Client: The target is the BRCT domain of zebrafish telomeric repeat-binding factor 2-interacting protein 1.

Target sequence: FLDPGGQSMRFYVRPGPTKMQLHPLITSGGGNLCRNQEPGAILLIDPTDATNVTQNTGQKYISTKYILDCVEQNQQLDPNDYAI

Starting minibinder: SRPGYSFLEKMMINIIEIMKTSLKGAEAILNVAELLIRIAKKKKADPKLIARVEKQVEEYKAKVKAQ

A model of the two together, with the target as the first chain:
Amino acid sequence: FLDPGGQSMRFYVRPGPTKMQLHPLITSGGGNLCRNQEPGAILLIDPTDATNVTQNTGQKYISTKYILDCVEQNQQLDPNDYAI
Amino acid sequence: SRPGYSFLEKMMINIIEIMKTSLKGAEAILNVAELLIRIAKKKKADPKLIARVEKQVEEYKAKVKAQ
């Protein structure tokens, strides 16, 4: 998971089981999981949680399916195809 | 973007290093290692690299159990 400049893509996931499960997957893929929301960090959300969060904040999120599909397809996909 | 390694093969190398260096979050680390093994076998990745990950999983389980 590298940005166009060759640096680790930065992700943020809410604390909880999803974060714990994704941590080694993101890290082994060369990405960085931020402790806090940061400008430029990709905000990941489990699709099952997305309805409440997007309605309340208007914040743009990327489905956690993005991470899983990259691994399954053996390539870094476009995160914008996974926007919720 | 390194020549010679696919995205999956880089992950397999990196998960070996994570297992060598961290006992924290062992359940999640093992789940990722097992996932990478399954996908690697399905995609017919380098069998030597698959065997390295499988060996590291067994050694890691022993280290976690000894804790």

Consultant: Every structure and outcome here comes from prediction rather than measurement.

Client: What does Phe7→Ile + Ile39→Arg do to the binder?

Consultant: Computed binding goes down sharply. In the starting design, Phe7 on the first helix lies against target Phe1, Cys70, Asn74 and Gln75, while Ile39 on the second meets target Val71 and Glu72. The variant cannot be placed reliably, so its contacts are unknown, and neither replacement can be singled out. The start remains the template, the best design so far, on which the next step builds.

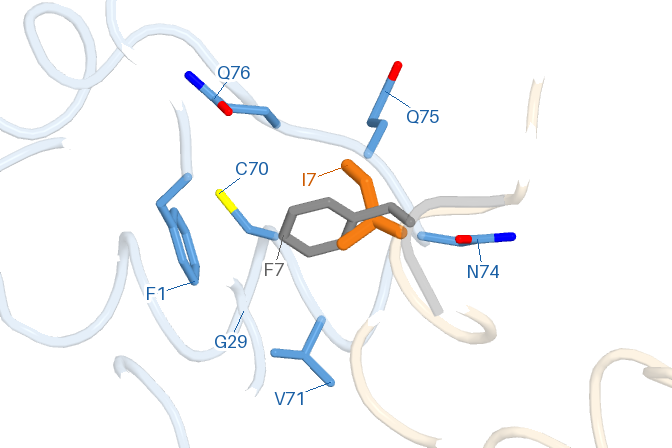
Phe7→Ile laid onto the template's pose, with the old side chain gray, the new one orange, and target residues including Phe1, Cys70 and Asn74 blue. Here and below, any dashes link polar atoms that lie close in one sampled model; the description keeps to bonds found in a majority of the models.

Client: And Ile39→Val on its own?

Consultant: The modelled interface improves greatly, and this becomes the template. Valine, one carbon smaller, still touches target Val71 and Glu72. Nearby, binder Leu35 gains contact with target Val71, and binder Lys43 with target Gln73. Valine's shape may let the second helix settle more snugly.

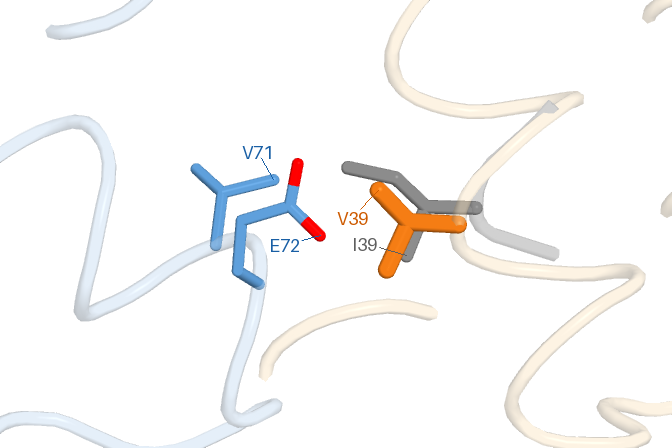
Ile39→Val beside target Val71 and Glu72.

Client: What about Ser6→Asp + Leu8→Gln?

Consultant: That is expected to be a much weaker binder. Ser6, in the loop before the first helix, hydrogen-bonds to target Asn74, whereas aspartate finds no lasting partner. Binder Gln8 keeps leucine's contacts with that asparagine, but the first helix loses packing against target Cys70, Thr27 and Ser28. The missing serine bond may loosen the helix, though either replacement could be responsible.

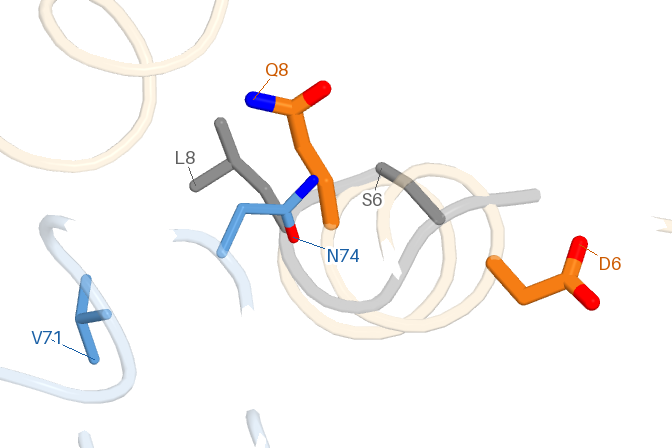
Ser6→Asp + Leu8→Gln near target Val71 and Asn74.

Client: How does Phe7→Tyr fare?

Consultant: It is predicted to destabilize the complex severely. The template's Phe7 nestles among target Phe1, Cys70, Asn74, Gln75 and Gln76; with tyrosine, no dependable arrangement emerges. Only a hydroxyl has been added, which suggests that this site prefers an entirely nonpolar ring.

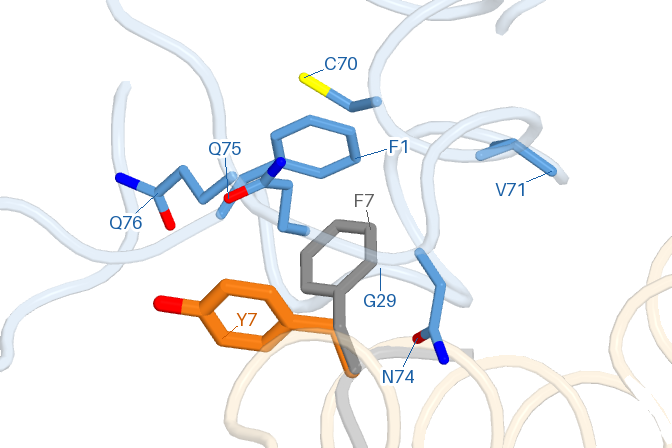
Phe7→Tyr laid onto the template's pose, near target Phe1, Cys70 and Gln76.

Client: What happens with Arg2→His + Val32→Ala?

Consultant: Computed binding goes up, and both replacements enter the template. Binder position 2, in a loop, has no stable target contact either way. On the second helix, Ala32 keeps valine's contacts with target Pro24 and Leu25, although binder Ile29 loses touch with that proline. A small side chain may fit better against this target helix, but the step does not separate the two replacements.

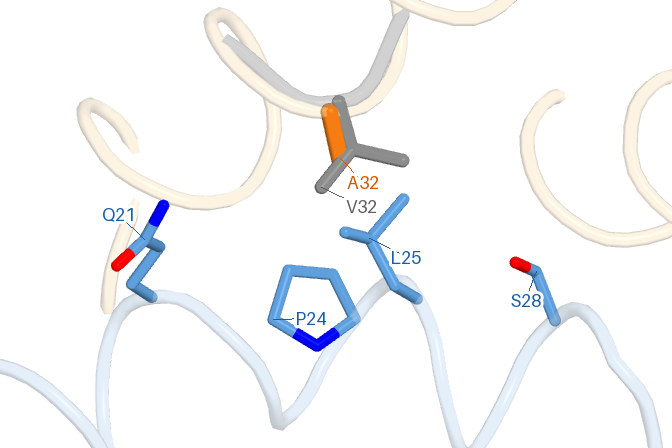
Val32→Ala beside target Gln21, Pro24, Leu25 and Ser28.

Client: What does Lys10→Tyr do?

Consultant: Predicted binding is about the same, so lysine stays. On the first helix, Lys10 only grazes target Ser28, while tyrosine rests against target Gly29 and Gly30. Glycines leave backbone exposed for a ring to lie on, but that added contact brings no evident benefit.

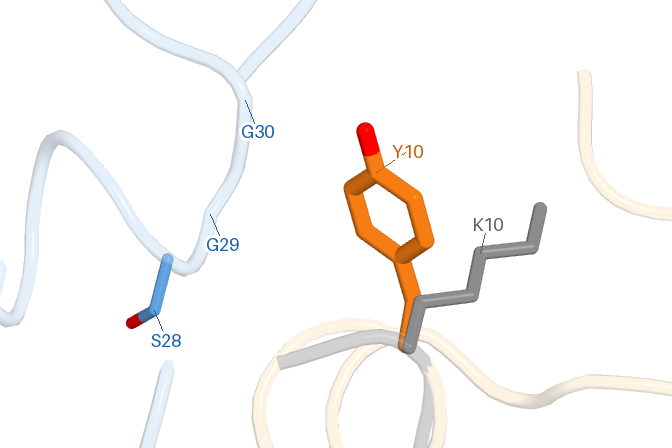
Lys10→Tyr near target Ser28, Gly29 and Gly30.

Client: And Phe7→Val + Ile15→Ser?

Consultant: The modelled interface deteriorates badly. The template's Phe7 occupies the site around target Phe1 and Cys70, and its Ile15 meets target Ser28. The variant's placement is too uncertain to read contacts from. Both replacements strip nonpolar surface from the first helix, and the earlier tyrosine result makes the lost ring a likely contributor.

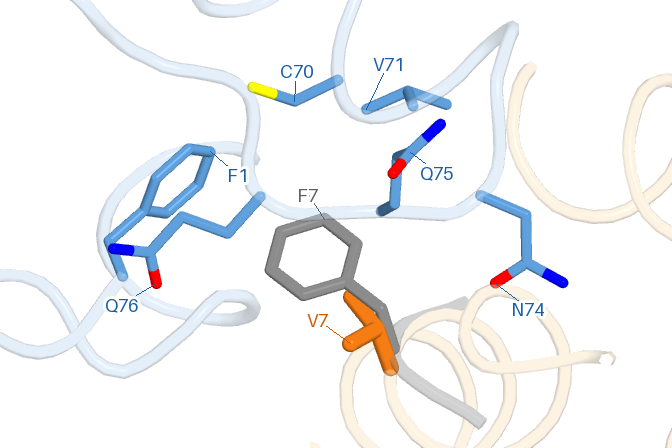
Phe7→Val laid onto the template's pose, near target Phe1, Cys70 and Asn74.

Client: How about Lys10→Ile + Ile15→Val?

Consultant: Computed binding holds level, and the template is unchanged. Binder Ile10 brushes target Ser28 as lightly as lysine does, while shortening position 15 reduces its packing on that serine to a glancing touch. Close contact from position 15 appears dispensable in this pairing.

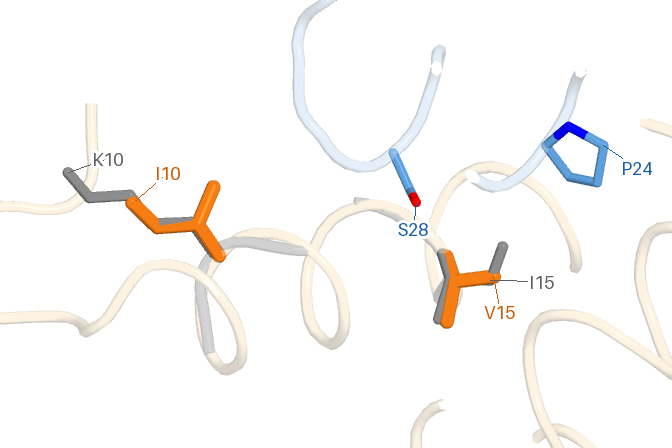
Lys10→Ile + Ile15→Val near target Pro24 and Ser28.

Client: What comes of Glu34→Lys + Ala45→Leu?

Consultant: The modelled interface is neither better nor worse, so neither is kept. Position 34 on the second helix has no persistent target contact with either charge. In the following loop, leucine just reaches target Asn74, which alanine does not. Binder Leu8 and Lys43 gain contacts with target Val71 and Asn74 respectively, while binder Ile15 leaves target Ser28; these changes may offset each other.

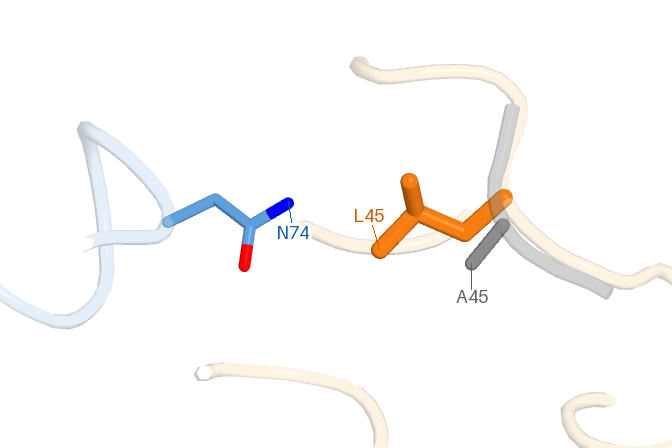
Ala45→Leu near target Asn74.

Client: What about Leu8→Tyr + Ile18→Tyr?

Consultant: This pair is predicted to destabilize the complex substantially. Binder Tyr8 retains leucine's contacts with target Asn74. Further along the first helix, Ile18 lies against target Thr27 and Ser28, whereas Tyr18 meets target Pro24 and Thr27 and hydrogen-bonds to target His23. Meanwhile, binder Ser6 loses its hydrogen bond, and binder Ile15 and Lys43 lose their packing. One or both bulky rings may nudge the binder out of position.

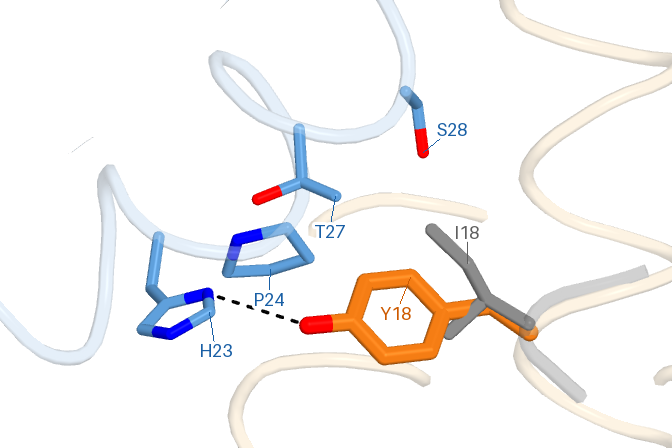
Ile18→Tyr beside target His23, Pro24, Thr27 and Ser28.

Client: And Arg38→Gln?

Consultant: Binding is expected to be much the same, and arginine stays. Arg38 on the second helix forms a salt bridge with target Glu72. Glutamine makes no lasting contact, but binder Lys43 gains a hydrogen bond to that glutamate's backbone. Either this compensates or the bridge contributes little, as is common for charges exposed to water.

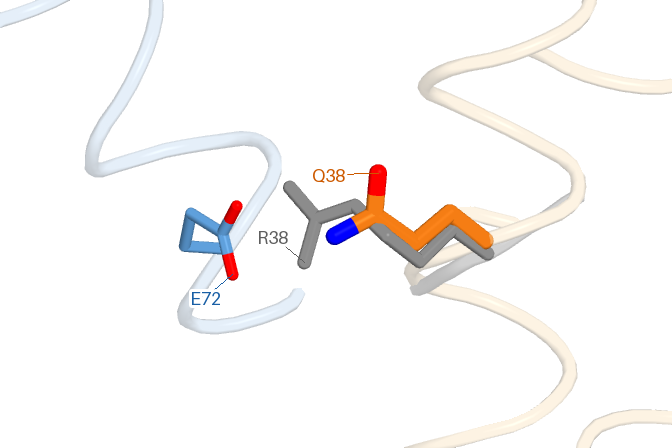
Arg38→Gln near target Glu72.

Client: How does Ile15→Met compare?

Consultant: Computed binding hardly moves, so the template keeps isoleucine. The longer, flexible methionine preserves the contact with target Ser28 and also reaches target Pro24. As at binder position 10, touching more of the target need not improve the prediction.

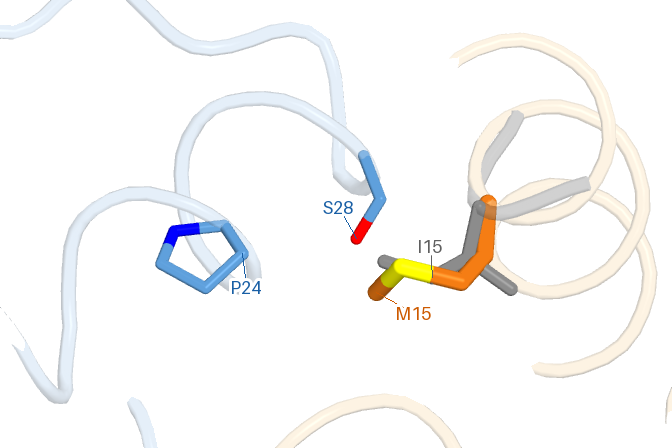
Ile15→Met beside target Pro24 and Ser28.

Client: What follows from Leu8→Asp + Lys43→Gln?

Consultant: A far weaker binder is expected. Binder Asp8 loses leucine's packing and backbone hydrogen bond with target Asn74. On the second helix, position 43 switches from target Gln73 to touching and hydrogen-bonding with that asparagine. The whole binder shifts: its Gly4 and Tyr5 engage target Phe1, while its Ser6 loses its bond and its Phe7 leaves target Phe1 and Cys70. A charge at position 8 may be disruptive, or Gln43 may compete for the asparagine.

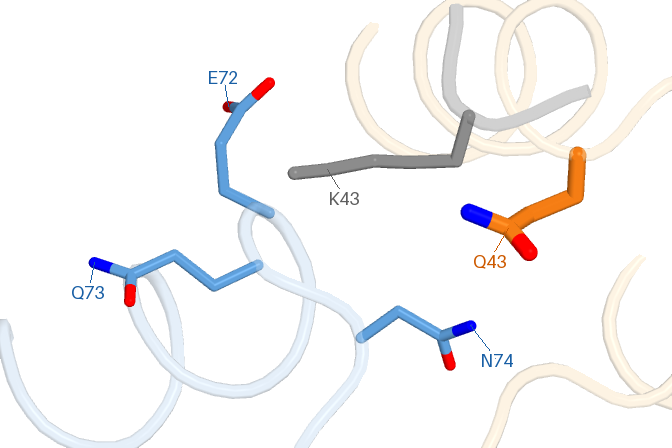
Lys43→Gln near target Glu72, Gln73 and Asn74.

Client: And Val39→Arg + Lys43→His?

Consultant: Predicted stability is essentially unchanged, and the template stands. Binder Arg39 keeps valine's packing on target Val71 and Glu72 and takes over the salt bridge from binder Arg38. Binder His43 still touches target Gln73, adds target Asn74 and hydrogen-bonds to the backbone of target Glu72. A long side chain can therefore fit at 39, so size alone does not explain valine's advantage over isoleucine. This also points toward Phe7→Ile as the problem in the first step, though the surrounding sequence differs.

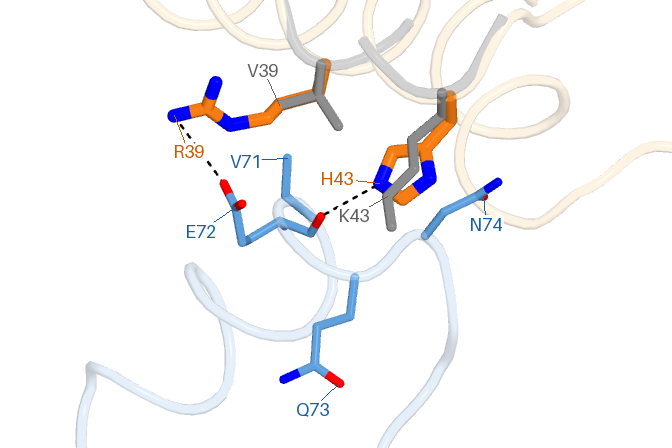
Val39→Arg + Lys43→His beside target Val71, Glu72, Gln73 and Asn74.

Client: What does Phe7→Asn + Ala32→Leu give?

Consultant: Computed binding drops steeply. No trustworthy placement emerges, so only the old contacts offer clues. Asparagine puts a small polar group where the ring meets target Phe1 and Cys70, and leucine adds bulk where alanine meets target Pro24 and Leu25. Either could hurt.

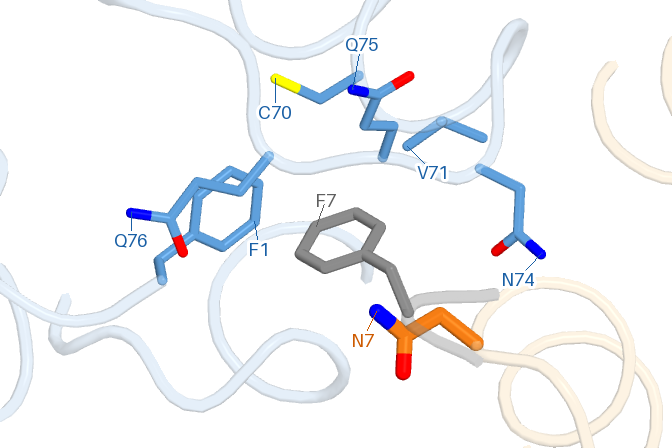
Phe7→Asn with target Phe1, Cys70, Asn74 and their neighbours.

Client: How about Phe7→Tyr + Ile18→Met?

Consultant: The modelled interface deteriorates markedly. Binder Tyr7 still touches target Asn74, Gln75 and Gln76, and hydrogen-bonds to the backbone of target Phe1. However, it gives up packing on target Phe1 and Cys70 and the backbone bond to target Asn74. Binder Met18 keeps target Thr27 but trades Ser28 for Pro24. Since tyrosine also fares poorly alone, its new bond probably cannot repay what phenylalanine provides.

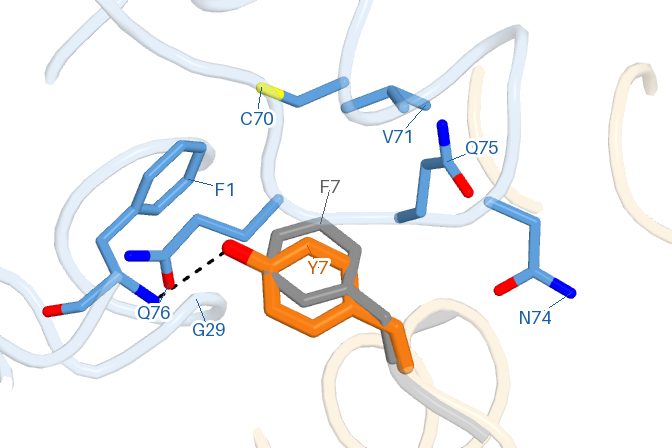
Phe7→Tyr among target Phe1, Cys70, Asn74, Gln75 and Gln76.

Client: Which design ranks highest overall?

Consultant: The one carrying Arg2→His + Val32→Ala + Ile39→Val. It is expected to be a much stronger binder than the start, and its interface is modelled with confidence.

Final sequence: SHPGYSFLEKMMINIIEIMKTSLKGAEAILNAAELLIRVAKKKKADPKLIARVEKQVEEYKAKVKAQ

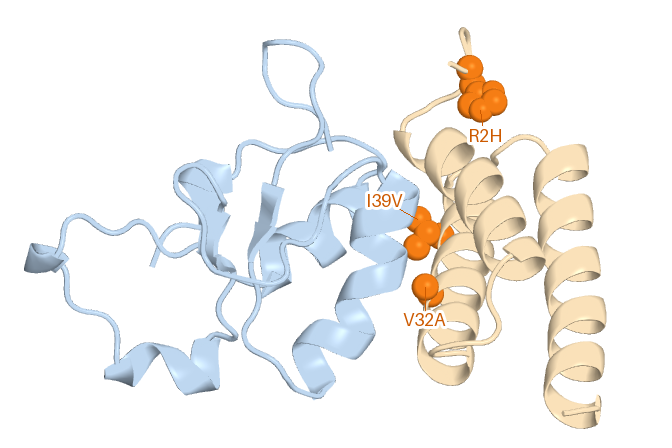
The final complex, with the target pale blue, the binder pale orange, and binder His2, Ala32 and Val39 as orange spheres.

Client: So what does this target want from a binder?

Consultant: The predictions favor phenylalanine at binder position 7, against target Phe1 and Cys70, with binder Ser6 and the backbone at 7 and 8 hydrogen-bonding to target Asn74. On the second helix, they favor valine over isoleucine at 39, facing target Val71 and Glu72, and probably alanine at 32, facing target Pro24 and Leu25. Binder Met11, Ala28 and Leu35 add nonpolar packing, and binder Asn14 bonds to the backbone of target Ser28, although no step varies these.

Binder positions 10, 15 and 38 accept some replacements without predicted gain. The predictions argue against replacing Phe7, even with tyrosine, and, less certainly because the evidence comes from pairs, against disturbing binder Ser6 or the aliphatic Leu8 and Ile18. They favor preserving the fit around target Phe1, Cys70 and Asn74 over reaching for extra contacts.